A nanobody against a Parcubacteria dehydrogenase-family protein

The target is a UDP-glucose/GDP-mannose dehydrogenase dimerisation domain-containing protein from the Parcubacteria group, possibly just one domain of it. The site is a helix, a neighbouring strand and the loops around them. Every structure and every verdict on binding here comes from computation, not from experiment.

Target sequence: MKERQEKHLIIGAGEVGQALFNVLKKHYYVVLRDKDGHKKEKFDVVHIAYPPSKNFVRITRRYNVLYRPRLIIVHSTVPVGTTRKLGRLAVHSPIRGTHTRGHHPGVMRGKKQPTGEQSQSYLGQSLKFFVKYFAGPKAPEAAQYFEKAGIATRVFKKPETTELLKILDTTYLGWNVVFAKEVKRMCDEKGLYFDEVYAIPNRDYNEGYRRFGMPHVIRPVLKAMPGKIGGHCVIQNCDLLDDWLTQIVKERNKKY

Starting nanobody (VHH): QVQLVESGGGLVQAGGSLRLSCAASGSVSSIQWMGWYRQAPGKQREVVATSWDDGSTYYADSVKGRFTISRDNDKNTVDLQMNNLKPEDTADYYCRAQLYYYDPSKANYWGQGTQVTVSS

Predicted starting complex, target first:
Amino acid sequence: MKERQEKHLIIGAGEVGQALFNVLKKHYYVVLRDKDGHKKEKFDVVHIAYPPSKNFVRITRRYNVLYRPRLIIVHSTVPVGTTRKLGRLAVHSPIRGTHTRGHHPGVMRGKKQPTGEQSQSYLGQSLKFFVKYFAGPKAPEAAQYFEKAGIATRVFKKPETTELLKILDTTYLGWNVVFAKEVKRMCDEKGLYFDEVYAIPNRDYNEGYRRFGMPHVIRPVLKAMPGKIGGHCVIQNCDLLDDWLTQIVKERNKKY
Amino acid sequence: QVQLVESGGGLVQAGGSLRLSCAASGSVSSIQWMGWYRQAPGKQREVVATSWDDGSTYYADSVKGRFTISRDNDKNTVDLQMNNLKPEDTADYYCRAQLYYYDPSKANYWGQGTQVTVSS
């Protein structure tokens, strides 16, 4: 007997939702809606791609009641503990990738942000270069849908693991940006050149370890861009965790 | 490195039972979870059941209540007891293991598969 094809619903039509749609539509029946759309179809899998809010769990539970899926995949960056509140049907799987070529909080200055079409293209393409994590009781099932699309996966048991790792992924970048900006400040105060104190030595360090056969021991080499930390997520994700690590990034950023 | 060898497949009448076994060898202390997947002709491979190193389990809805996964950490085996088999359970069954190994290209291993045919 022939079984029915899996039906996927993506809720959240922003950059993340569009990227997921483009990846999954090649393999499954996929419908994309925003938060205002209504669909009467039944769906087997619901993908959540809208940003966190104080109402995130309540809103997502309503979609669970409405569509009665057997699997919910939360792609959003959310506070630790959020996905567990959705029950055993819910798996957390954060997005890793870049919205623009060369758009990085410590590198980009004065360049135009790409359009929504360009952003979706880079995010969709870059998803295939990174391991996608899935965490929760149904994580092996959820991972299969992305393995079919050629995305490498790793599965964890607790959704809190991926919730925390995503927040800290961008916080770590924030710390490196703050470090570079603080080195620039010290150079300006002492009449020294940032490149000579920071950029050149760190590139030489990385080349030394590459020649020693340890290319995994490297340092980021950032530009000390003036002004606040830019980008889509570093400061926003710091708001999702009440911790010393995230507060330092936010507090220093206020001074730029 | 981990090697996975499945056994126990075969032909069975509908309503019957089979027990599949998967033996892991190599760097087995690194195994985080093991599981069974299946692929019917013309269909995508799907997860059937998984067993984690702490004893927790997952079952696909289509097999819940009929299949039981069990893991023996001393023997490094994972078994799938399949009861009340139906023709739609006909598939190649594959063992999978995920390791704690940090390189994802070296963290997932698959067996070669064992055939299960359920006749009506």

Numbering runs sequentially along each chain, with no antibody scheme. In the starting model, the nanobody's framework lies against the target helix that carries P140, Q144 and K148, while R96 in CDR3 forms a salt bridge to target E147. Binder W33, W52 and Q98 gather around V155 on the target strand, and binder D54 pairs with target K157. Each variant is made from the best design so far, called the parent, and is compared with it.

Y58→M/R96→E gives a large predicted loss. In the parent, Y58 of CDR2 rests on target P137 and K138 and hydrogen-bonds to target E141. The variant removes that hydroxyl and puts an acid where R96 faces target E147, and it cannot be placed reliably on the target. Charge repulsion is a plausible cause, though the pair does not separate the two effects.

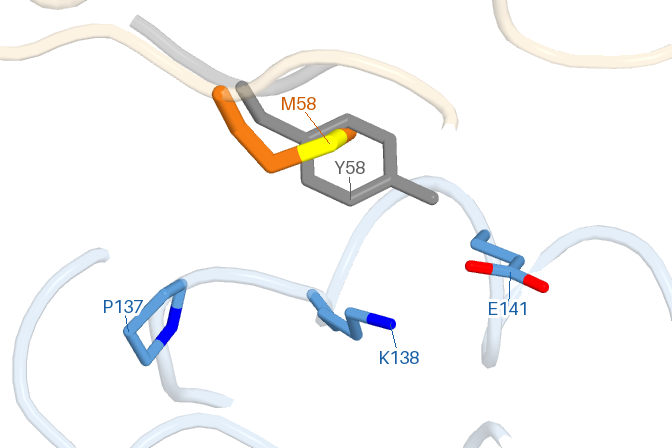
Y58→M near target P137, K138 and E141, with the old side chain gray, the new one orange and target residues blue. Throughout, dashed lines are the polar contacts of just the one model drawn; the text goes by what most predictions agree on, which may be fewer bonds.

W52→Q, in CDR2, ranks lower. The tryptophan lies across target V155, F156 and K157, and with glutamine there the binding mode becomes uncertain. A smaller, polar side chain probably cannot replace that broad nonpolar face.

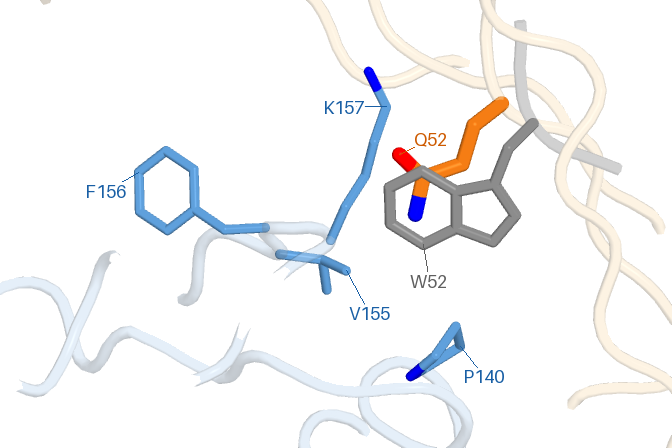
W52→Q beside target P140, V155, F156 and K157.

With W52→R/Q98→E, computed binding goes down sharply. The aromatic ring gives way to a positive charge near target K157. In CDR3, Q98 hydrogen-bonds to the backbone of target V155, and glutamate lacks its amide donor. Either change could explain why no convincing complex emerges.

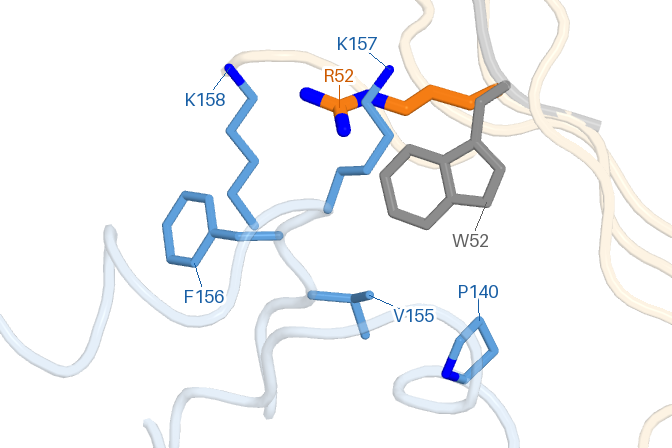
W52→R laid onto the parent's pose, with target P140, V155, F156, K157 and K158.

A107→G, in CDR3, leaves the ranking about where it was. Alanine only grazes target R154 and glycine makes no lasting contact, so the methyl group seems to contribute little. The starting design remains the parent.

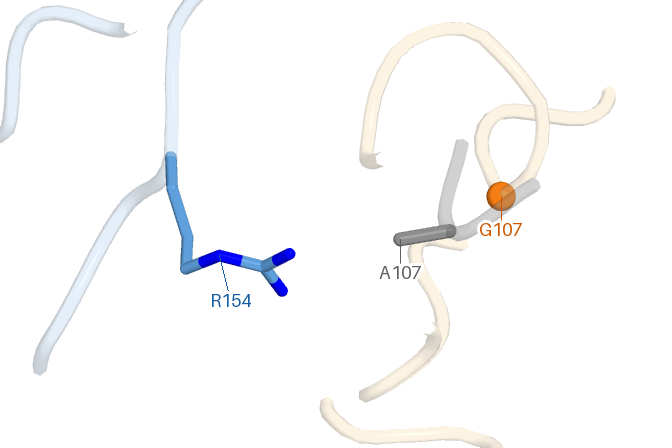
A107→G next to target R154.

T57→Y/Y102→F comes out roughly level and is not kept. Position 57 in CDR2 has no steady hold on the target with either side chain. Position 102 in CDR3 bonds to target R154 through its own backbone, which phenylalanine also does, so the tyrosine hydroxyl appears dispensable.

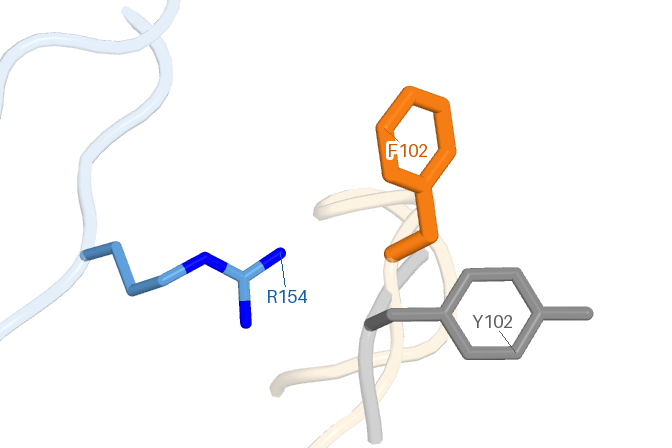
Y102→F with target R154.

R96→P falls far behind in the prediction. The salt bridge to target E147 is no longer possible, and the nanobody has no dependable placement. Proline also removes a backbone NH and may distort the base of CDR3, so more than charge could be involved.

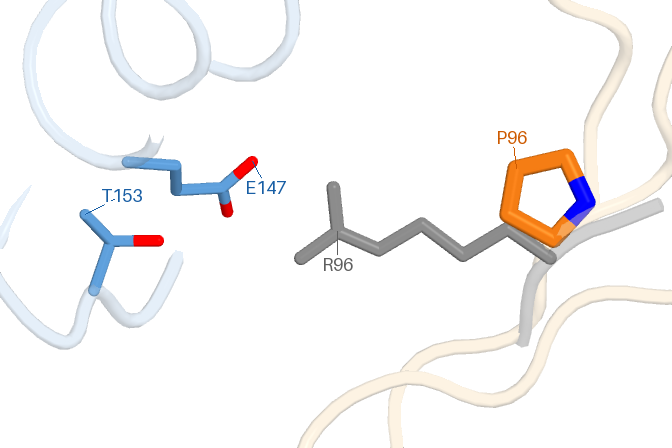
R96→P near target E147 and T153.

For Y58→P, computed binding is essentially unchanged, and the parent stays. The ring's contacts with target P137 and K138 and its hydrogen bond to target E141 shrink to a light touch on P137. A new salt bridge from binder D61 to target R88 may compensate. This tolerance points to R96→E as the likelier source of the loss in the first variant.

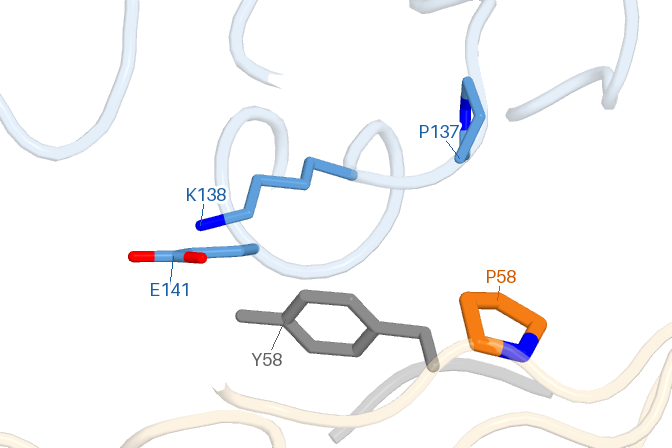
Y58→P beside target P137, K138 and E141.

R96→N ranks far lower. Asparagine is neutral and too short to reproduce the pairing with target E147, and again the complex is poorly defined. Since it lacks proline's backbone constraints, the simplest reading of all the substitutions at 96 is that the long, positive side chain matters.

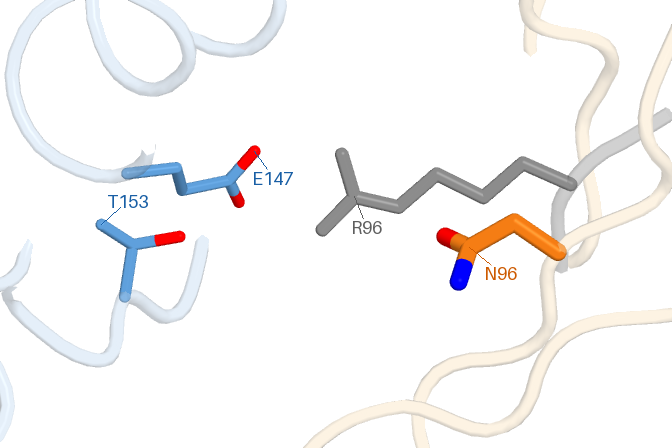
R96→N with target E147 and T153.

A107→Y brings a predicted gain. Where alanine hardly reaches target R154, tyrosine lies against it and hydrogen-bonds to the backbone of target T153. A ring with a polar tip seems to suit this spot, since it can cover an arginine side chain while bonding to the strand. That apparently outweighs the lost contact between binder P104 and target V131, and the variant becomes the parent.

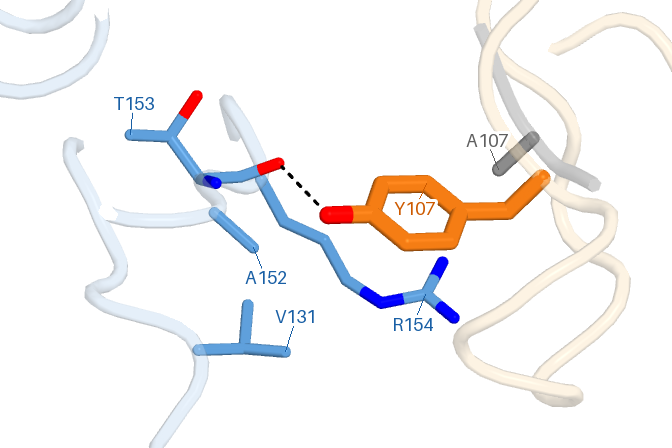
A107→Y among target V131, A152, T153 and R154.

D54→L/Y107→F comes out far behind in the prediction. Leucine in CDR2 cannot make the salt bridge to target K157, and phenylalanine lacks the hydroxyl that reaches target T153. With both polar links removed, the model finds no trustworthy arrangement, and the cost of each remains unknown.

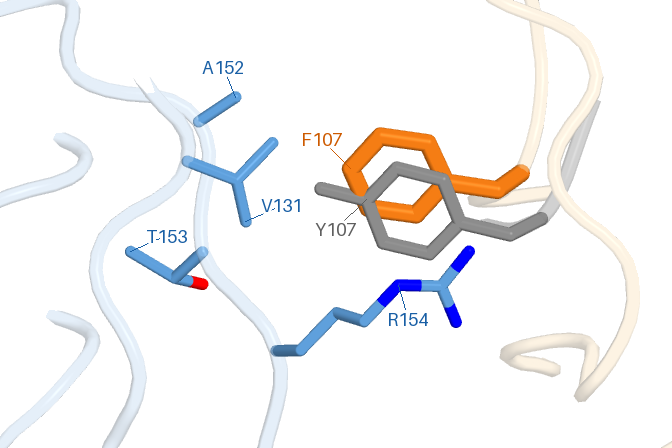
Y107→F among target V131, A152, T153 and R154.

With Y107→K, computed binding goes down. Lysine keeps neither the bond to target T153 nor the packing against target R154, whose positive charge may repel it. Elsewhere, binder K64 ends up near target R88, another pairing of like charges.

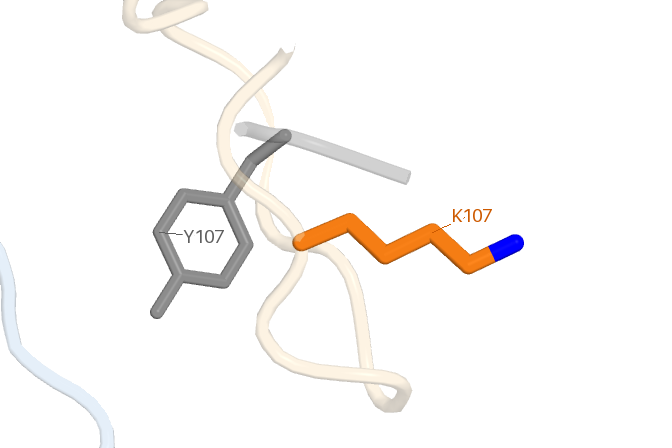
Y107→K, with the parent laid onto the new pose and no target residue close enough to draw.

W52→F/Y107→A ranks lower than the parent. Phenylalanine still meets target V155 and K157 but not F156, and alanine is back to skimming target R154. Binder P104 regains target V131, binder Q44 loses its hydrogen bond to target Y28, and binder K64 again approaches target R88. Undoing the earlier gain at 107 could account for the result, so it says little about F52.

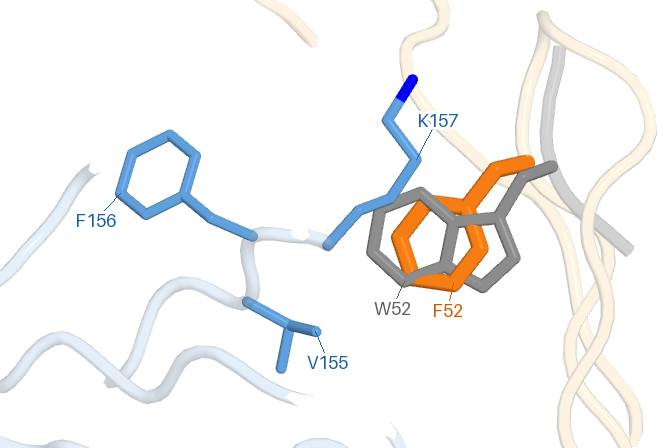
W52→F beside target V155, F156 and K157.

W52→Y/S56→G comes out ahead in the prediction, and both CDR2 substitutions are carried forward. Tyrosine holds target V155 and K157 while giving up F156, position 56 brushes target K157 before and after, and the bond from binder Q44 to target Y28 disappears. These contacts do not explain the gain. Glycine might let the loop settle more comfortably, but neither substitution is tested alone.

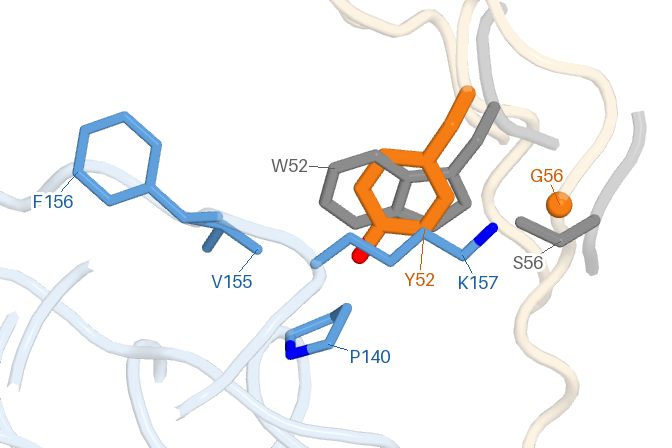
W52→Y/S56→G with target P140, V155, F156 and K157.

N108→H, in CDR3, ranks higher and becomes the new parent. Asparagine makes a glancing contact with target T153, and histidine adds an equally faint one with target E147. An imidazole could be a favorable neighbour for that acid, but such light contacts are a thin explanation.

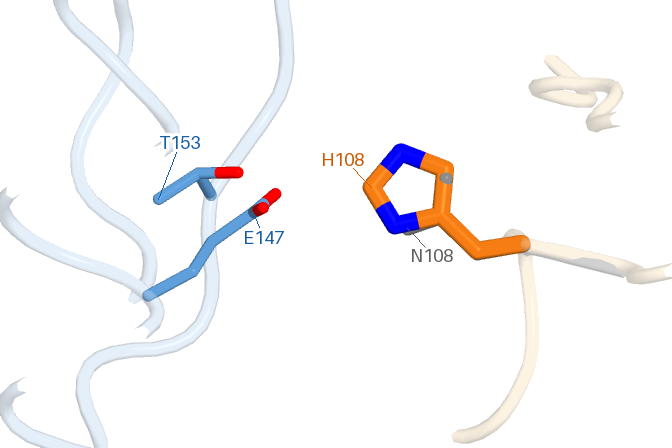
N108→H near target E147 and T153.

W33→Y/Y107→G produces a large predicted loss. In the parent, W33 of CDR1 leans on target V155 and hydrogen-bonds to its backbone, while binder Y107 covers target V131, T153 and R154 and bonds to the T153 backbone. Tyrosine at 33 would put its donor in a different place from the indole NH, and glycine at 107 has no side chain to offer. The variant has no reliable fit on the target, and either substitution could be responsible.

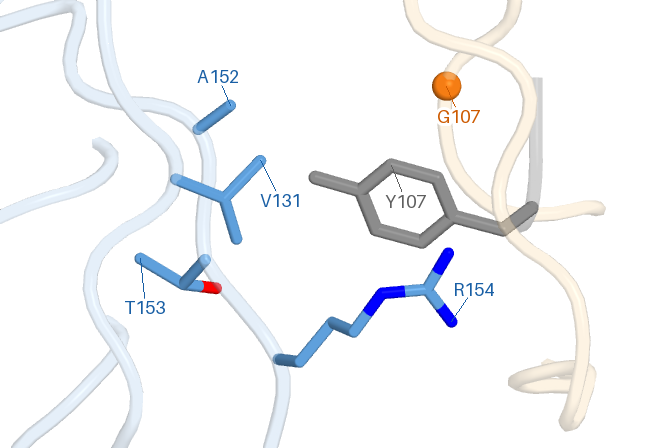
Y107→G laid onto the parent's pose, with target V131, A152, T153 and R154.

With Y100→A/Y102→G, computed binding goes up, and both substitutions are kept. In the parent these CDR3 tyrosines are marginal, with Y100 just reaching target R154 and Y102 just reaching target H216. Neither replacement has a steady contact. Shedding two bulky rings may help the loop sit against the strand, although the contacts show neither why the pair helps nor which member matters.

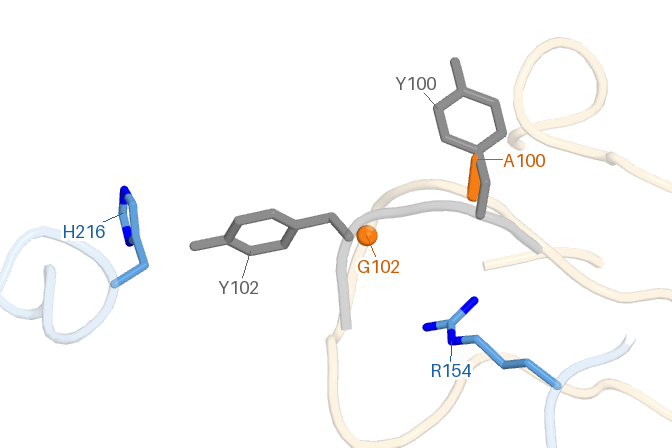
Y100→A/Y102→G with target R154 and H216.

Y107→A, now on its own, ranks far lower and is not kept. The packing against target V131, T153 and R154 and the bond to the T153 backbone dwindle to a faint touch on R154. Binder W33 also loses its bond to the target V155 backbone, and binder Y52 comes away from target K157. New contacts from binder V47 and Y58 to target E141, and from the binder G102 backbone to target R154, do not make up the difference. The tyrosine therefore seems to help seat the nanobody along the whole strand.

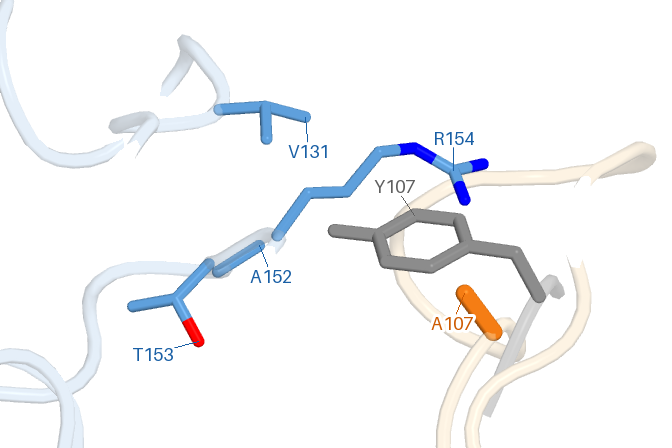
Y107→A among target V131, A152, T153 and R154.

The best design overall carries W52→Y/S56→G/Y100→A/Y102→G/A107→Y/N108→H. It ranks far higher than the starting nanobody, and its interface is predicted with confidence.

Final nanobody: QVQLVESGGGLVQAGGSLRLSCAASGSVSSIQWMGWYRQAPGKQREVVATSYDDGGTYYADSVKGRFTISRDNDKNTVDLQMNNLKPEDTADYYCRAQLAYGDPSKYHYWGQGTQVTVSS

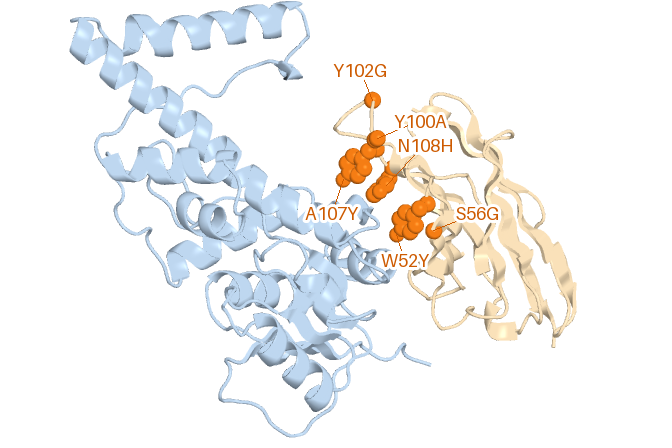
The whole final complex, with the target pale blue, the nanobody pale orange and the side chains that differ from the start as orange spheres.

The predictions favor a binder that lines the target strand with aromatic rings and hydrogen-bonds to its backbone. The clearest case is tyrosine at binder 107, which covers target V131, T153 and R154 and bonds to the T153 backbone. Binder W33 and Q98 bond to the backbone of target V155, although each is only replaced alongside another substitution, and a ring at binder 52 lies on target V155 and K157. Complementary charges flank this patch: arginine at binder 96 pairs with target E147, and aspartate at binder 54, less cleanly tested, pairs with target K157. In the final model, framework Q44 and V47 hold the target helix and framework D61 pairs with target K138.

The predictions argue against replacing binder R96, putting a small or positive side chain at 107, or trading the ring at 52 for a flexible polar chain. Binder positions 57 and 58 look more forgiving. Small residues at 100 and 102 together, glycine at 56 with tyrosine at 52, and histidine at 108 are all favored, for reasons the contacts leave largely open.